The target was coenzyme PQQ synthesis protein D (PqqD) from Paenibacillaceae. Its site spanned a helical face and neighboring strands, with hydrophobic patches bordered by charged side chains.

Target sequence: MSNINCNSVVSRTPGVVTRKEENRKFIVYNPATDEIHLLQPVAHAILKLCEYSCEVDKLASIASEEIPALGCEEGKMAVWKLLERLEQRKLVTISN

The starting design, a 64-residue minibinder with four helices: NARSIFAEAARYASGEDFEALLAALRSVSSSSQRIAIIERFLFGDDDDLSEEEVRERKERALRD

Modelled complex:
Amino acid sequence: MSNINCNSVVSRTPGVVTRKEENRKFIVYNPATDEIHLLQPVAHAILKLCEYSCEVDKLASIASEEIPALGCEEGKMAVWKLLERLEQRKLVTISN
Amino acid sequence: NARSIFAEAARYASGEDFEALLAALRSVSSSSQRIAIIERFLFGDDDDLSEEEVRERKERALRD
């Protein structure tokens, strides 16, 4: 469905609420969908970064600086798939 | 700025999780296996919440 490329811009959906959970996970609630999701810490960090409406290429670059294991092609592809999953859950919007 | 926000949030990932990630990546050779390992690290496959747990978390999220 979504057509993400390196120049796509990702923005966090307004109204989404996040809270830290006890197991190093984060609750994410979207009132528009009335759904709860749990995110691993890095996925939550990417979602927070989307508050700044970043290009996909920039997001991947920032993530790989903090987590070098994500700096390979496989890591970039995994980040893109994460962004697609976040869009499917309506936690972000992606524009080309 | 966006870099400092990401770095602060990423600090909650445990060093044990990162070392497990790196060890798992060393143990496989195919790109598809490496992608799957990184995806599990990013996503987690945690959708086993009971209806009560879901309700409690929604109430907590809405309180603030």
């Amino acid at each position: 469905m979504s057509n993400i490329n390196c120049n796509s811009v990702v923005s966090r959906t307004p109204g989404v609420v996040t809270r830290k959970e006890e197991n190093r996970k984060f609750i994410v609630y979207n009132p528009a969908t009335d759904e709860i999701h749990l995110l691993q810490p890095v996925a939550h960090a990417i979602l927070k970064l989307c508050e700044y409406s970043c290009e996909v290429d920039k997001l991947a670059s920032i993530a790989s600086e903090e987590i070098p294991a994500l700096g390979c092609e496989e890591g970039k592809m995994a980040v893109w798939k994460l962004l697609e999953r976040l869009e499917q859950r309506k936690l972000v919007t992606i524009s080309n | 700025n966006a870099r400092s926000i990401f770095a602060e949030a990423a600090r909650y990932a445990s060093g044990e999780d990162f070392e497990a990630l790196l060890a798992a990546l060393r143990s496989v050779s195919s790109s598809s296996q490496r992608i799957a390992i990184i995806e599990r690290f990013l996503f987690g496959d945690d959708d086993d919440l009971s209806e009560e747990e879901v309700r409690e978390r929604k109430e907590r999220a809405l309180r603030d």

Each variant was made from the template, the best design up to that point. All structures and effects on binding were computed, and none was tested experimentally.

Glycine in place of Ala2, threonine in place of Tyr12 and phenylalanine in place of Arg60 were together predicted to be harmless. In helix 4, Phe60 traded a salt bridge to target Glu21 for packing against target Arg19 and Ile27, perhaps an even exchange. The smaller residues at 2 and 12 only grazed the target. The template stayed.

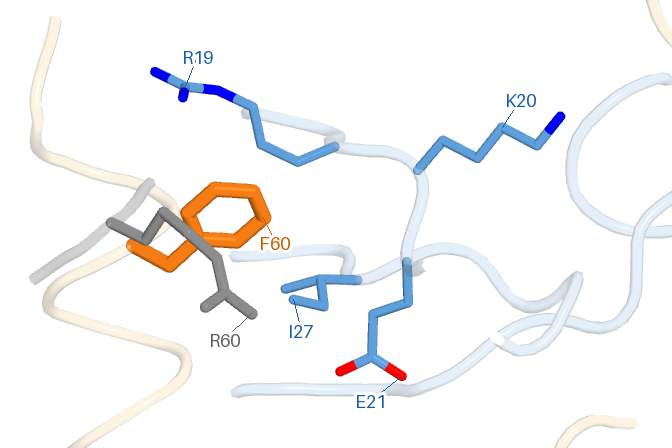
Phenylalanine (orange) in place of Arg60 (gray), with target Arg19, Glu21 and Ile27 (blue). Only one of the repeated predictions is pictured each time, with dashes for its possible hydrogen bonds; the text counts only contacts that most of the models share.

Alanine in place of Leu22, proline in place of Leu42 and tyrosine in place of Phe43 came out behind in the prediction. The variant could not be docked reliably. Leu42 had rested against target Val42, Leu70, Ala78 and Val79, and proline may have disrupted this end of helix 3, though its effect was not isolated.

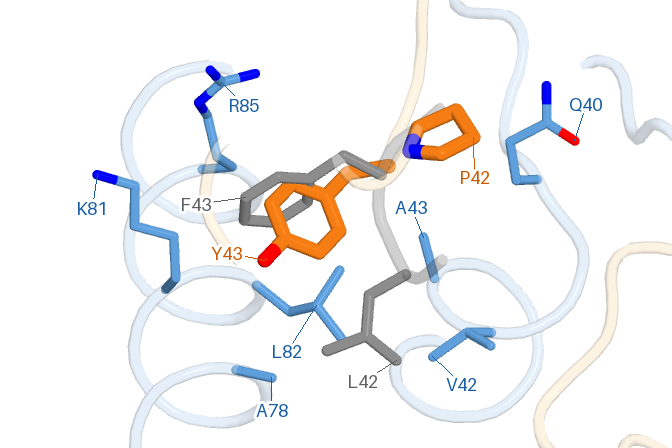
Proline in place of Leu42 and tyrosine in place of Phe43, with target Val42, Leu82 and Arg85.

With leucine in place of Phe6, glutamate in place of Tyr12 and threonine in place of Ala13, the modelled interaction got stronger. In helix 1, Leu6 kept target Ile62, Ala63 and Glu66 as partners while exchanging Val42, Ala45 and Ile46 for Leu49. Glu12 formed a salt bridge with target Lys20, and Thr13 made little contact. Either fit or charge pairing could explain the gain. This became the template.

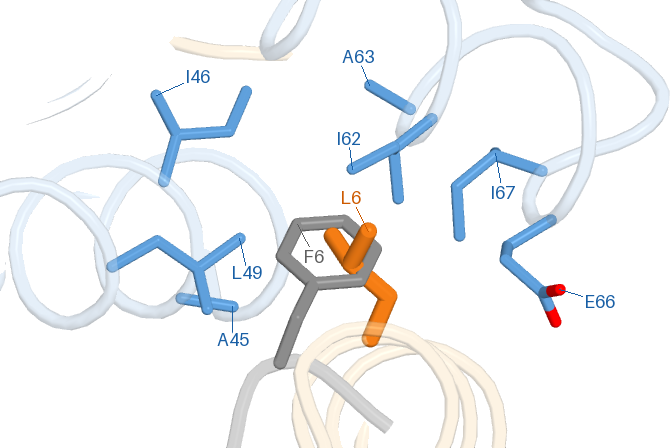
Leucine in place of Phe6, with target Leu49, Ile62 and Glu66.

Proline in place of Ser31 left the prediction about level and was not kept. A hydrogen bond from helix 3 to target Glu74 disappeared, suggesting that it contributed little.

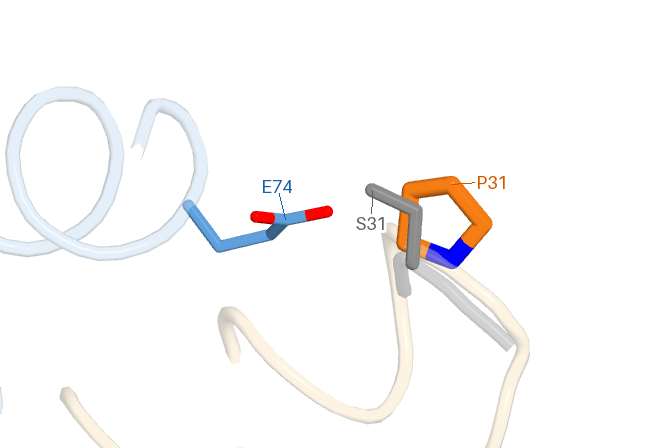
Proline in place of Ser31, with target Glu74.

Leucine in place of both Glu39 and Phe43 was favored by the calculation. Position 39 shifted from target Ala78 and Lys81 to Lys81 and Leu82, plausibly a better hydrophobic match. Leu43, in the following loop, still met target Leu82 and Arg85, and binder Asp46 gained a hydrogen bond to the backbone of target Leu38. Both mutations were carried forward.

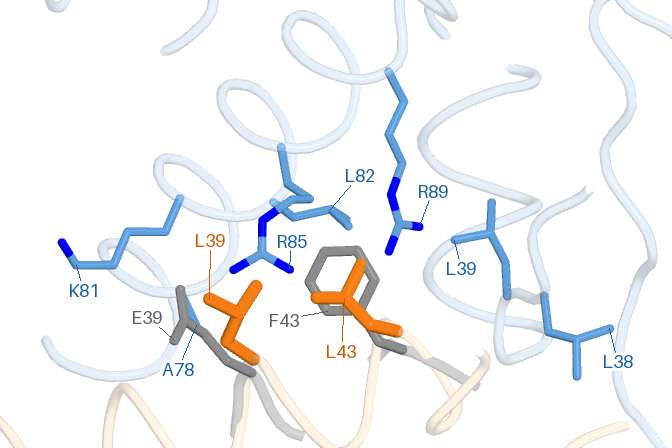
Leucine in place of Glu39 and Phe43, with target Lys81, Leu82 and Arg85.

Glutamate in place of Thr13, aspartate in place of Leu43 and tyrosine in place of Asp46 were predicted to be harmful. Glu13 gained a hydrogen bond to the backbone of target Val42, and Asp43 paired with target Arg85 and Arg89. However, position 43 left target Leu82, and Tyr46 found no lasting partner where aspartate had held target Leu38 and Arg89. These losses apparently outweighed the new polar contacts.

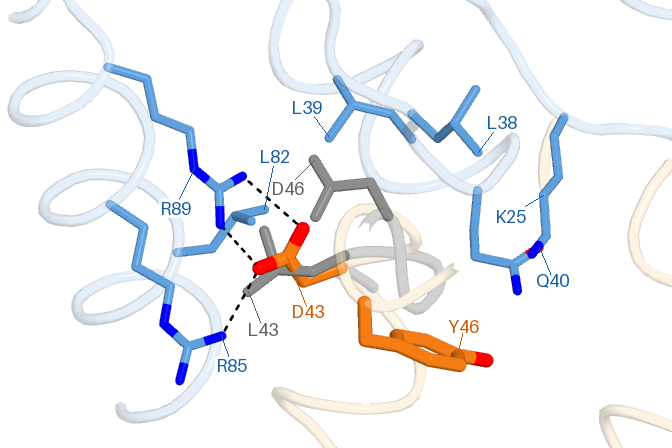
Aspartate in place of Leu43 and tyrosine in place of Asp46, with target Leu38, Leu82 and Arg89.

Leucine in place of Arg57 came out about even in the prediction, so the template stood. Leucine preserved the packing of helix 4 against target Ile27 and Ile36 without the salt bridge to Glu21, which therefore seemed dispensable.

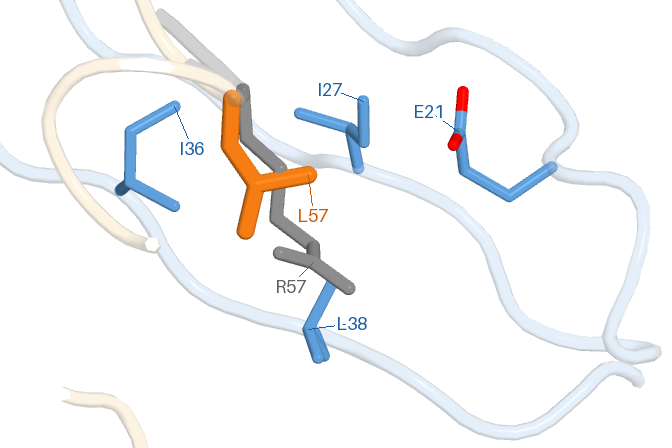
Leucine in place of Arg57, with target Glu21, Ile27 and Ile36.

The calculation was indifferent to valine in place of Leu39 combined with lysine in place of Arg57. Lysine reproduced the arginine's contacts, while valine met target Ala78 instead of Leu82. Both preserved the local chemistry, and neither was adopted.

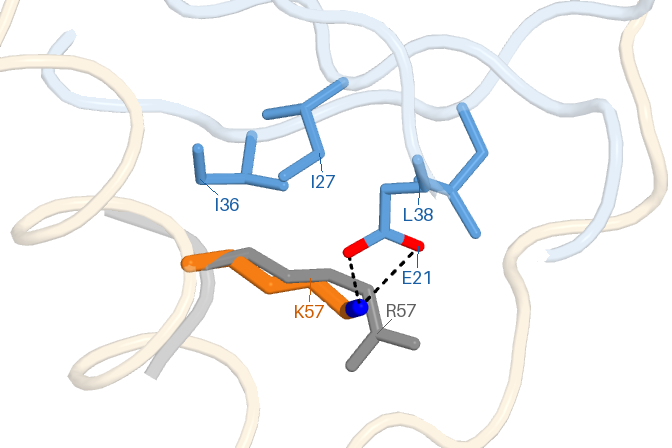
Lysine in place of Arg57, with target Glu21, Ile27 and Ile36.

Isoleucine in place of Gly44 and threonine in place of Asp46 came out far ahead in the prediction. Where glycine had only brushed the surface, Ile44 packed against target Lys25, Leu38 and Gln40 and made a main-chain hydrogen bond with Leu38. Thr46 still touched target Leu38 but gave up the aspartate's polar contacts. Beta-branched residues suit extended backbones, so the pair may have settled the loop along the target strand. Both entered the template.

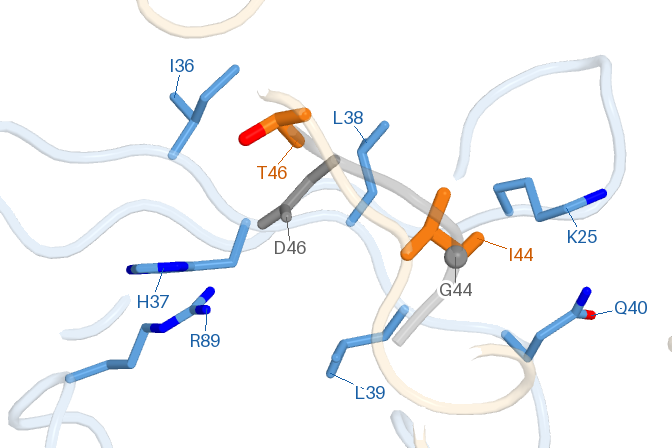
Isoleucine in place of Gly44 and threonine in place of Asp46, with target Lys25, Leu38 and Gln40.

Threonine in place of Ile35 was predicted to be harmless but was not retained. It lost target Glu74 while still reaching Met77, Ala78 and Lys81, so a smaller, more polar residue seemed sufficient here in helix 3.

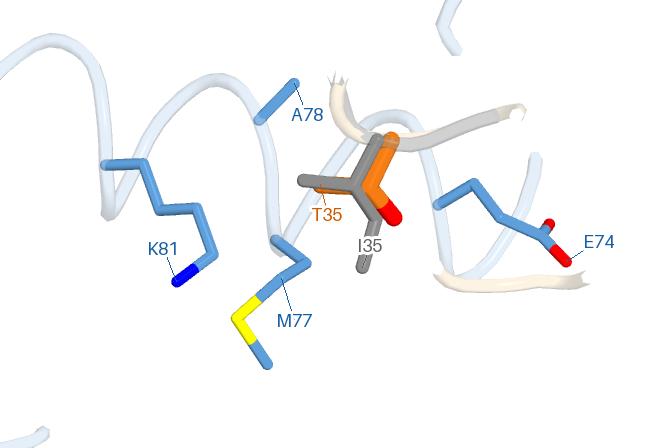
Threonine in place of Ile35, with target Met77, Ala78 and Lys81.

With tyrosine in place of Ile5 and threonine in place of Lys58, the modelled interaction got weaker. Tyr5 kept target Leu49 but lost Ala45, and Thr58 lost the salt bridge and hydrogen bond to target Asp34. Either mutation could have been responsible.

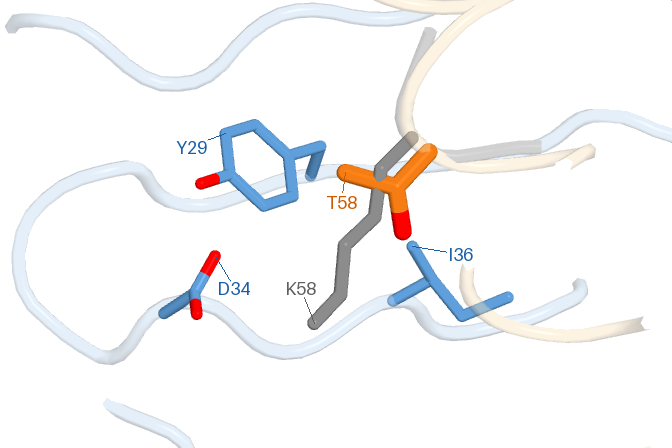
Threonine in place of Lys58, with target Tyr29, Asp34 and Ile36.

Leucine in place of Ile35 and isoleucine in place of Lys58 made little predicted difference, leaving the template unchanged. Leu35 held target Met77, Ala78 and Lys81, while Ile58 lay against target Tyr29 and Ile36 without bonding to Asp34. Those bonds thus seemed optional, and the preceding setback may have reflected Tyr5 or poorer packing by threonine.

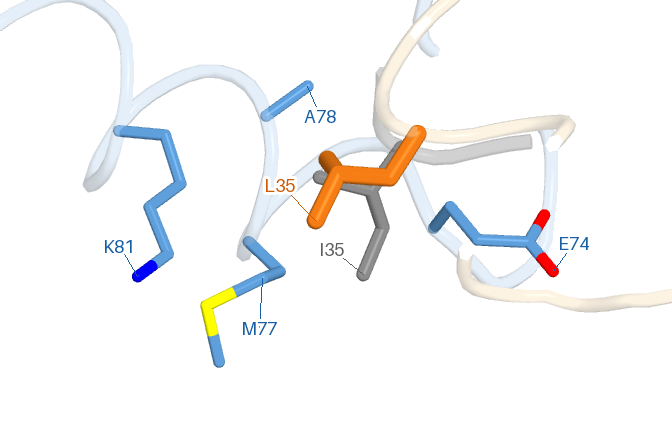
Leucine in place of Ile35, with target Met77, Ala78 and Lys81.

Lysine in place of Leu42 and glutamine in place of Ile44 were strongly disfavored by the calculation, which found no dependable binding arrangement. In the template, Leu42 had nestled against target Val42, Ala43 and Leu82, and Ile44 against target Leu38. Burying charged or polar groups there was probably costly.

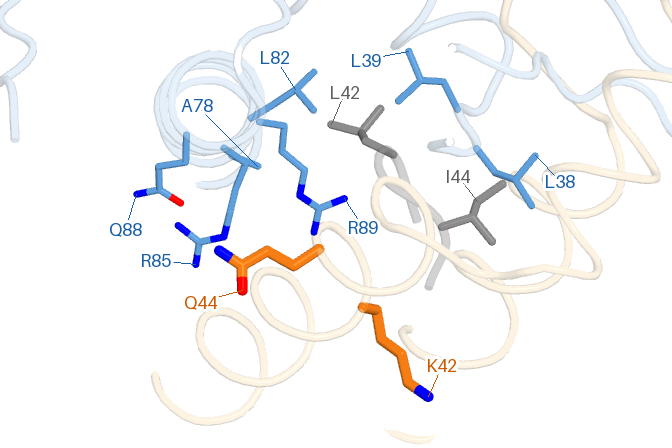
Lysine in place of Leu42 and glutamine in place of Ile44, overlaid on the template's pose, with target Leu38 and Leu82.

Leucine in place of Arg57, tried again on the newer template, was predicted to be helpful and was kept. It again gave up the salt bridge to target Glu21, but now reached Leu38 as well as Ile27 and Ile36. Binder Ile44 and Thr46 also touched target Leu38, so the altered loop may have allowed a continuous hydrophobic patch.

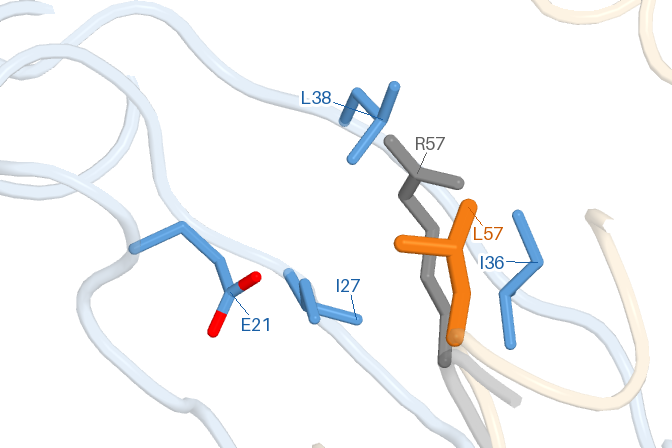
Leucine in place of Arg57, with target Ile27, Ile36 and Leu38.

Proline in place of Arg3, valine in place of Ile5 and lysine in place of Ala61 fell far behind in the prediction. Pro3 forfeited salt bridges to target Glu65 and Glu66, and Val5 lost target Lys48. Position 61 moved from target Ile27 to Val17 and Tyr29, while binder Arg60 came close to the similarly charged target Arg19. Lost attraction and added repulsion may both have contributed.

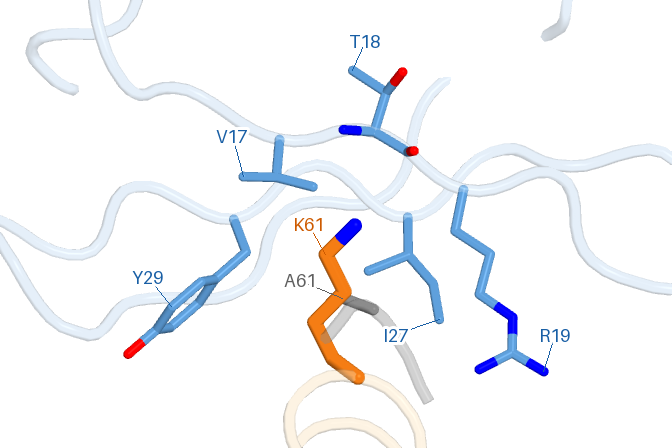
Lysine in place of Ala61, with target Val17, Arg19 and Tyr29.

Proline in place of Ala9 and methionine in place of Leu43 made the modelled interaction much weaker. Met43 actually reached further, touching target His37, Leu39, Leu82 and Leu86, although binder Ile44 lost target Leu39 and Gln40. Proline may have distorted helix 1, but the contacts did not settle the cause.

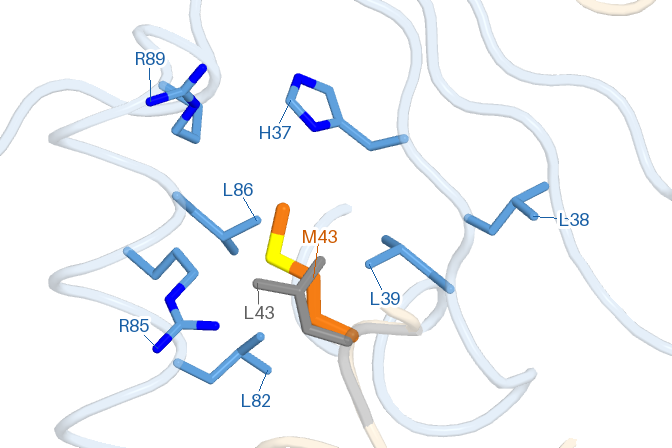
Methionine in place of Leu43, with target His37, Leu82 and Leu86.

Glutamate in place of Ala61 was predicted to be very harmful on its own. It formed a salt bridge with target Arg19 but approached the negative Glu21 and left Ile27, while binder Arg60 lost its backbone hydrogen bond to target Arg19. Since the lysine variant also fared badly, bulk may have mattered as much as charge.

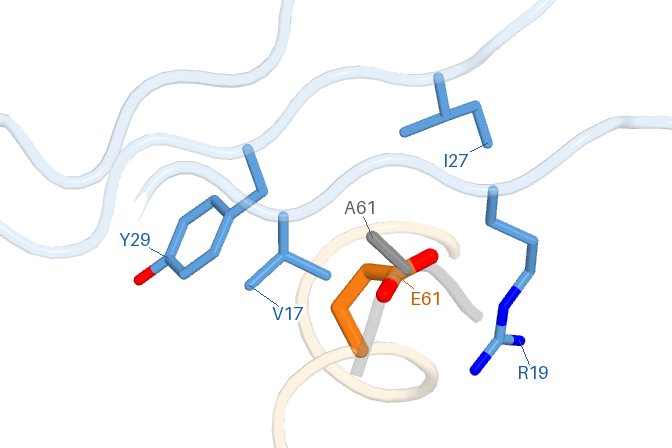
Glutamate in place of Ala61, with target Arg19, Ile27 and Tyr29.

Leucine in place of Ala10 was neutral in the calculation and was not kept. It reached from helix 1 to target Pro68, while binder Phe18 lost target Ile67, possibly cancelling any gain.

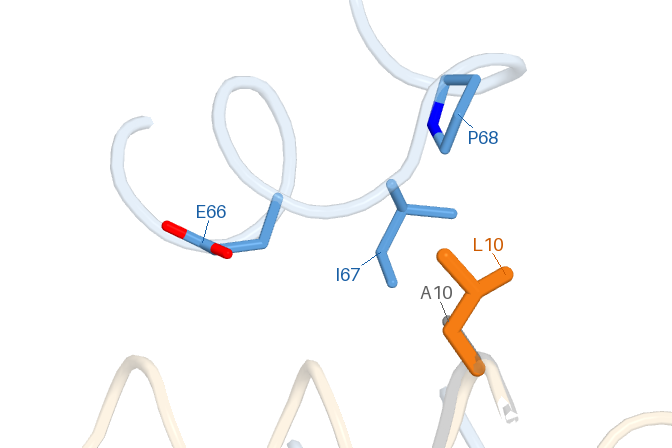
Leucine in place of Ala10, with target Ile67 and Pro68.

The best design carried Leu6, Glu12, Thr13, Leu39, Leu43, Ile44, Thr46 and Leu57. It came out far ahead of the start in the prediction, with a confidently modelled interface.

Its sequence: NARSILAEAARETSGEDFEALLAALRSVSSSSQRIAIILRFLLIDTDDLSEEEVRELKERALRD

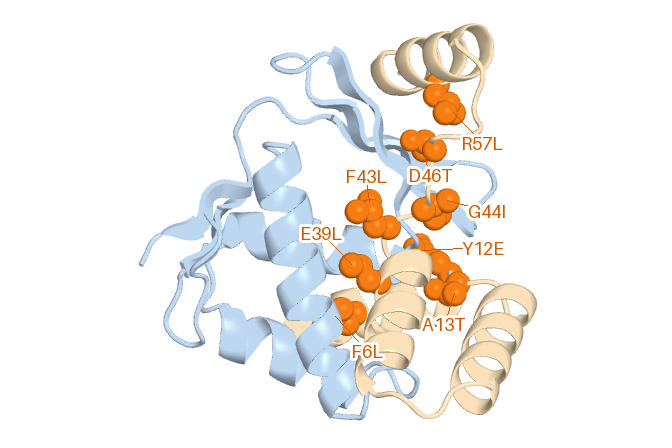
The final complex, with the target pale blue, the binder pale orange and side chains changed from the start as orange spheres.

The predictions favored a binder with a hydrophobic center: Leu42 against target Val42, Ala43 and Leu82, aliphatic residues at 39 and 43, and Ile44, Thr46 and Leu57 gathered around target Leu38, supported by main-chain hydrogen bonds from positions 42 and 44. In helix 1, the favored designs set Leu6 against target Leu49 and Ile62, with Arg3 facing target Glu65 and Glu66 and Glu12 facing target Lys20. Most of these preferences came from combined mutations. Binder positions 10, 31 and 35 tolerated the substitutions tried, position 58 accepted lysine or isoleucine, and position 61 did best as a small alanine. The calculation disfavored variants with long charged residues at 61, charged or polar replacements for the aliphatic side chains at 42 to 44, or proline at 3, 9 or 42. New salt bridges did not rescue variants that gave up hydrophobic packing.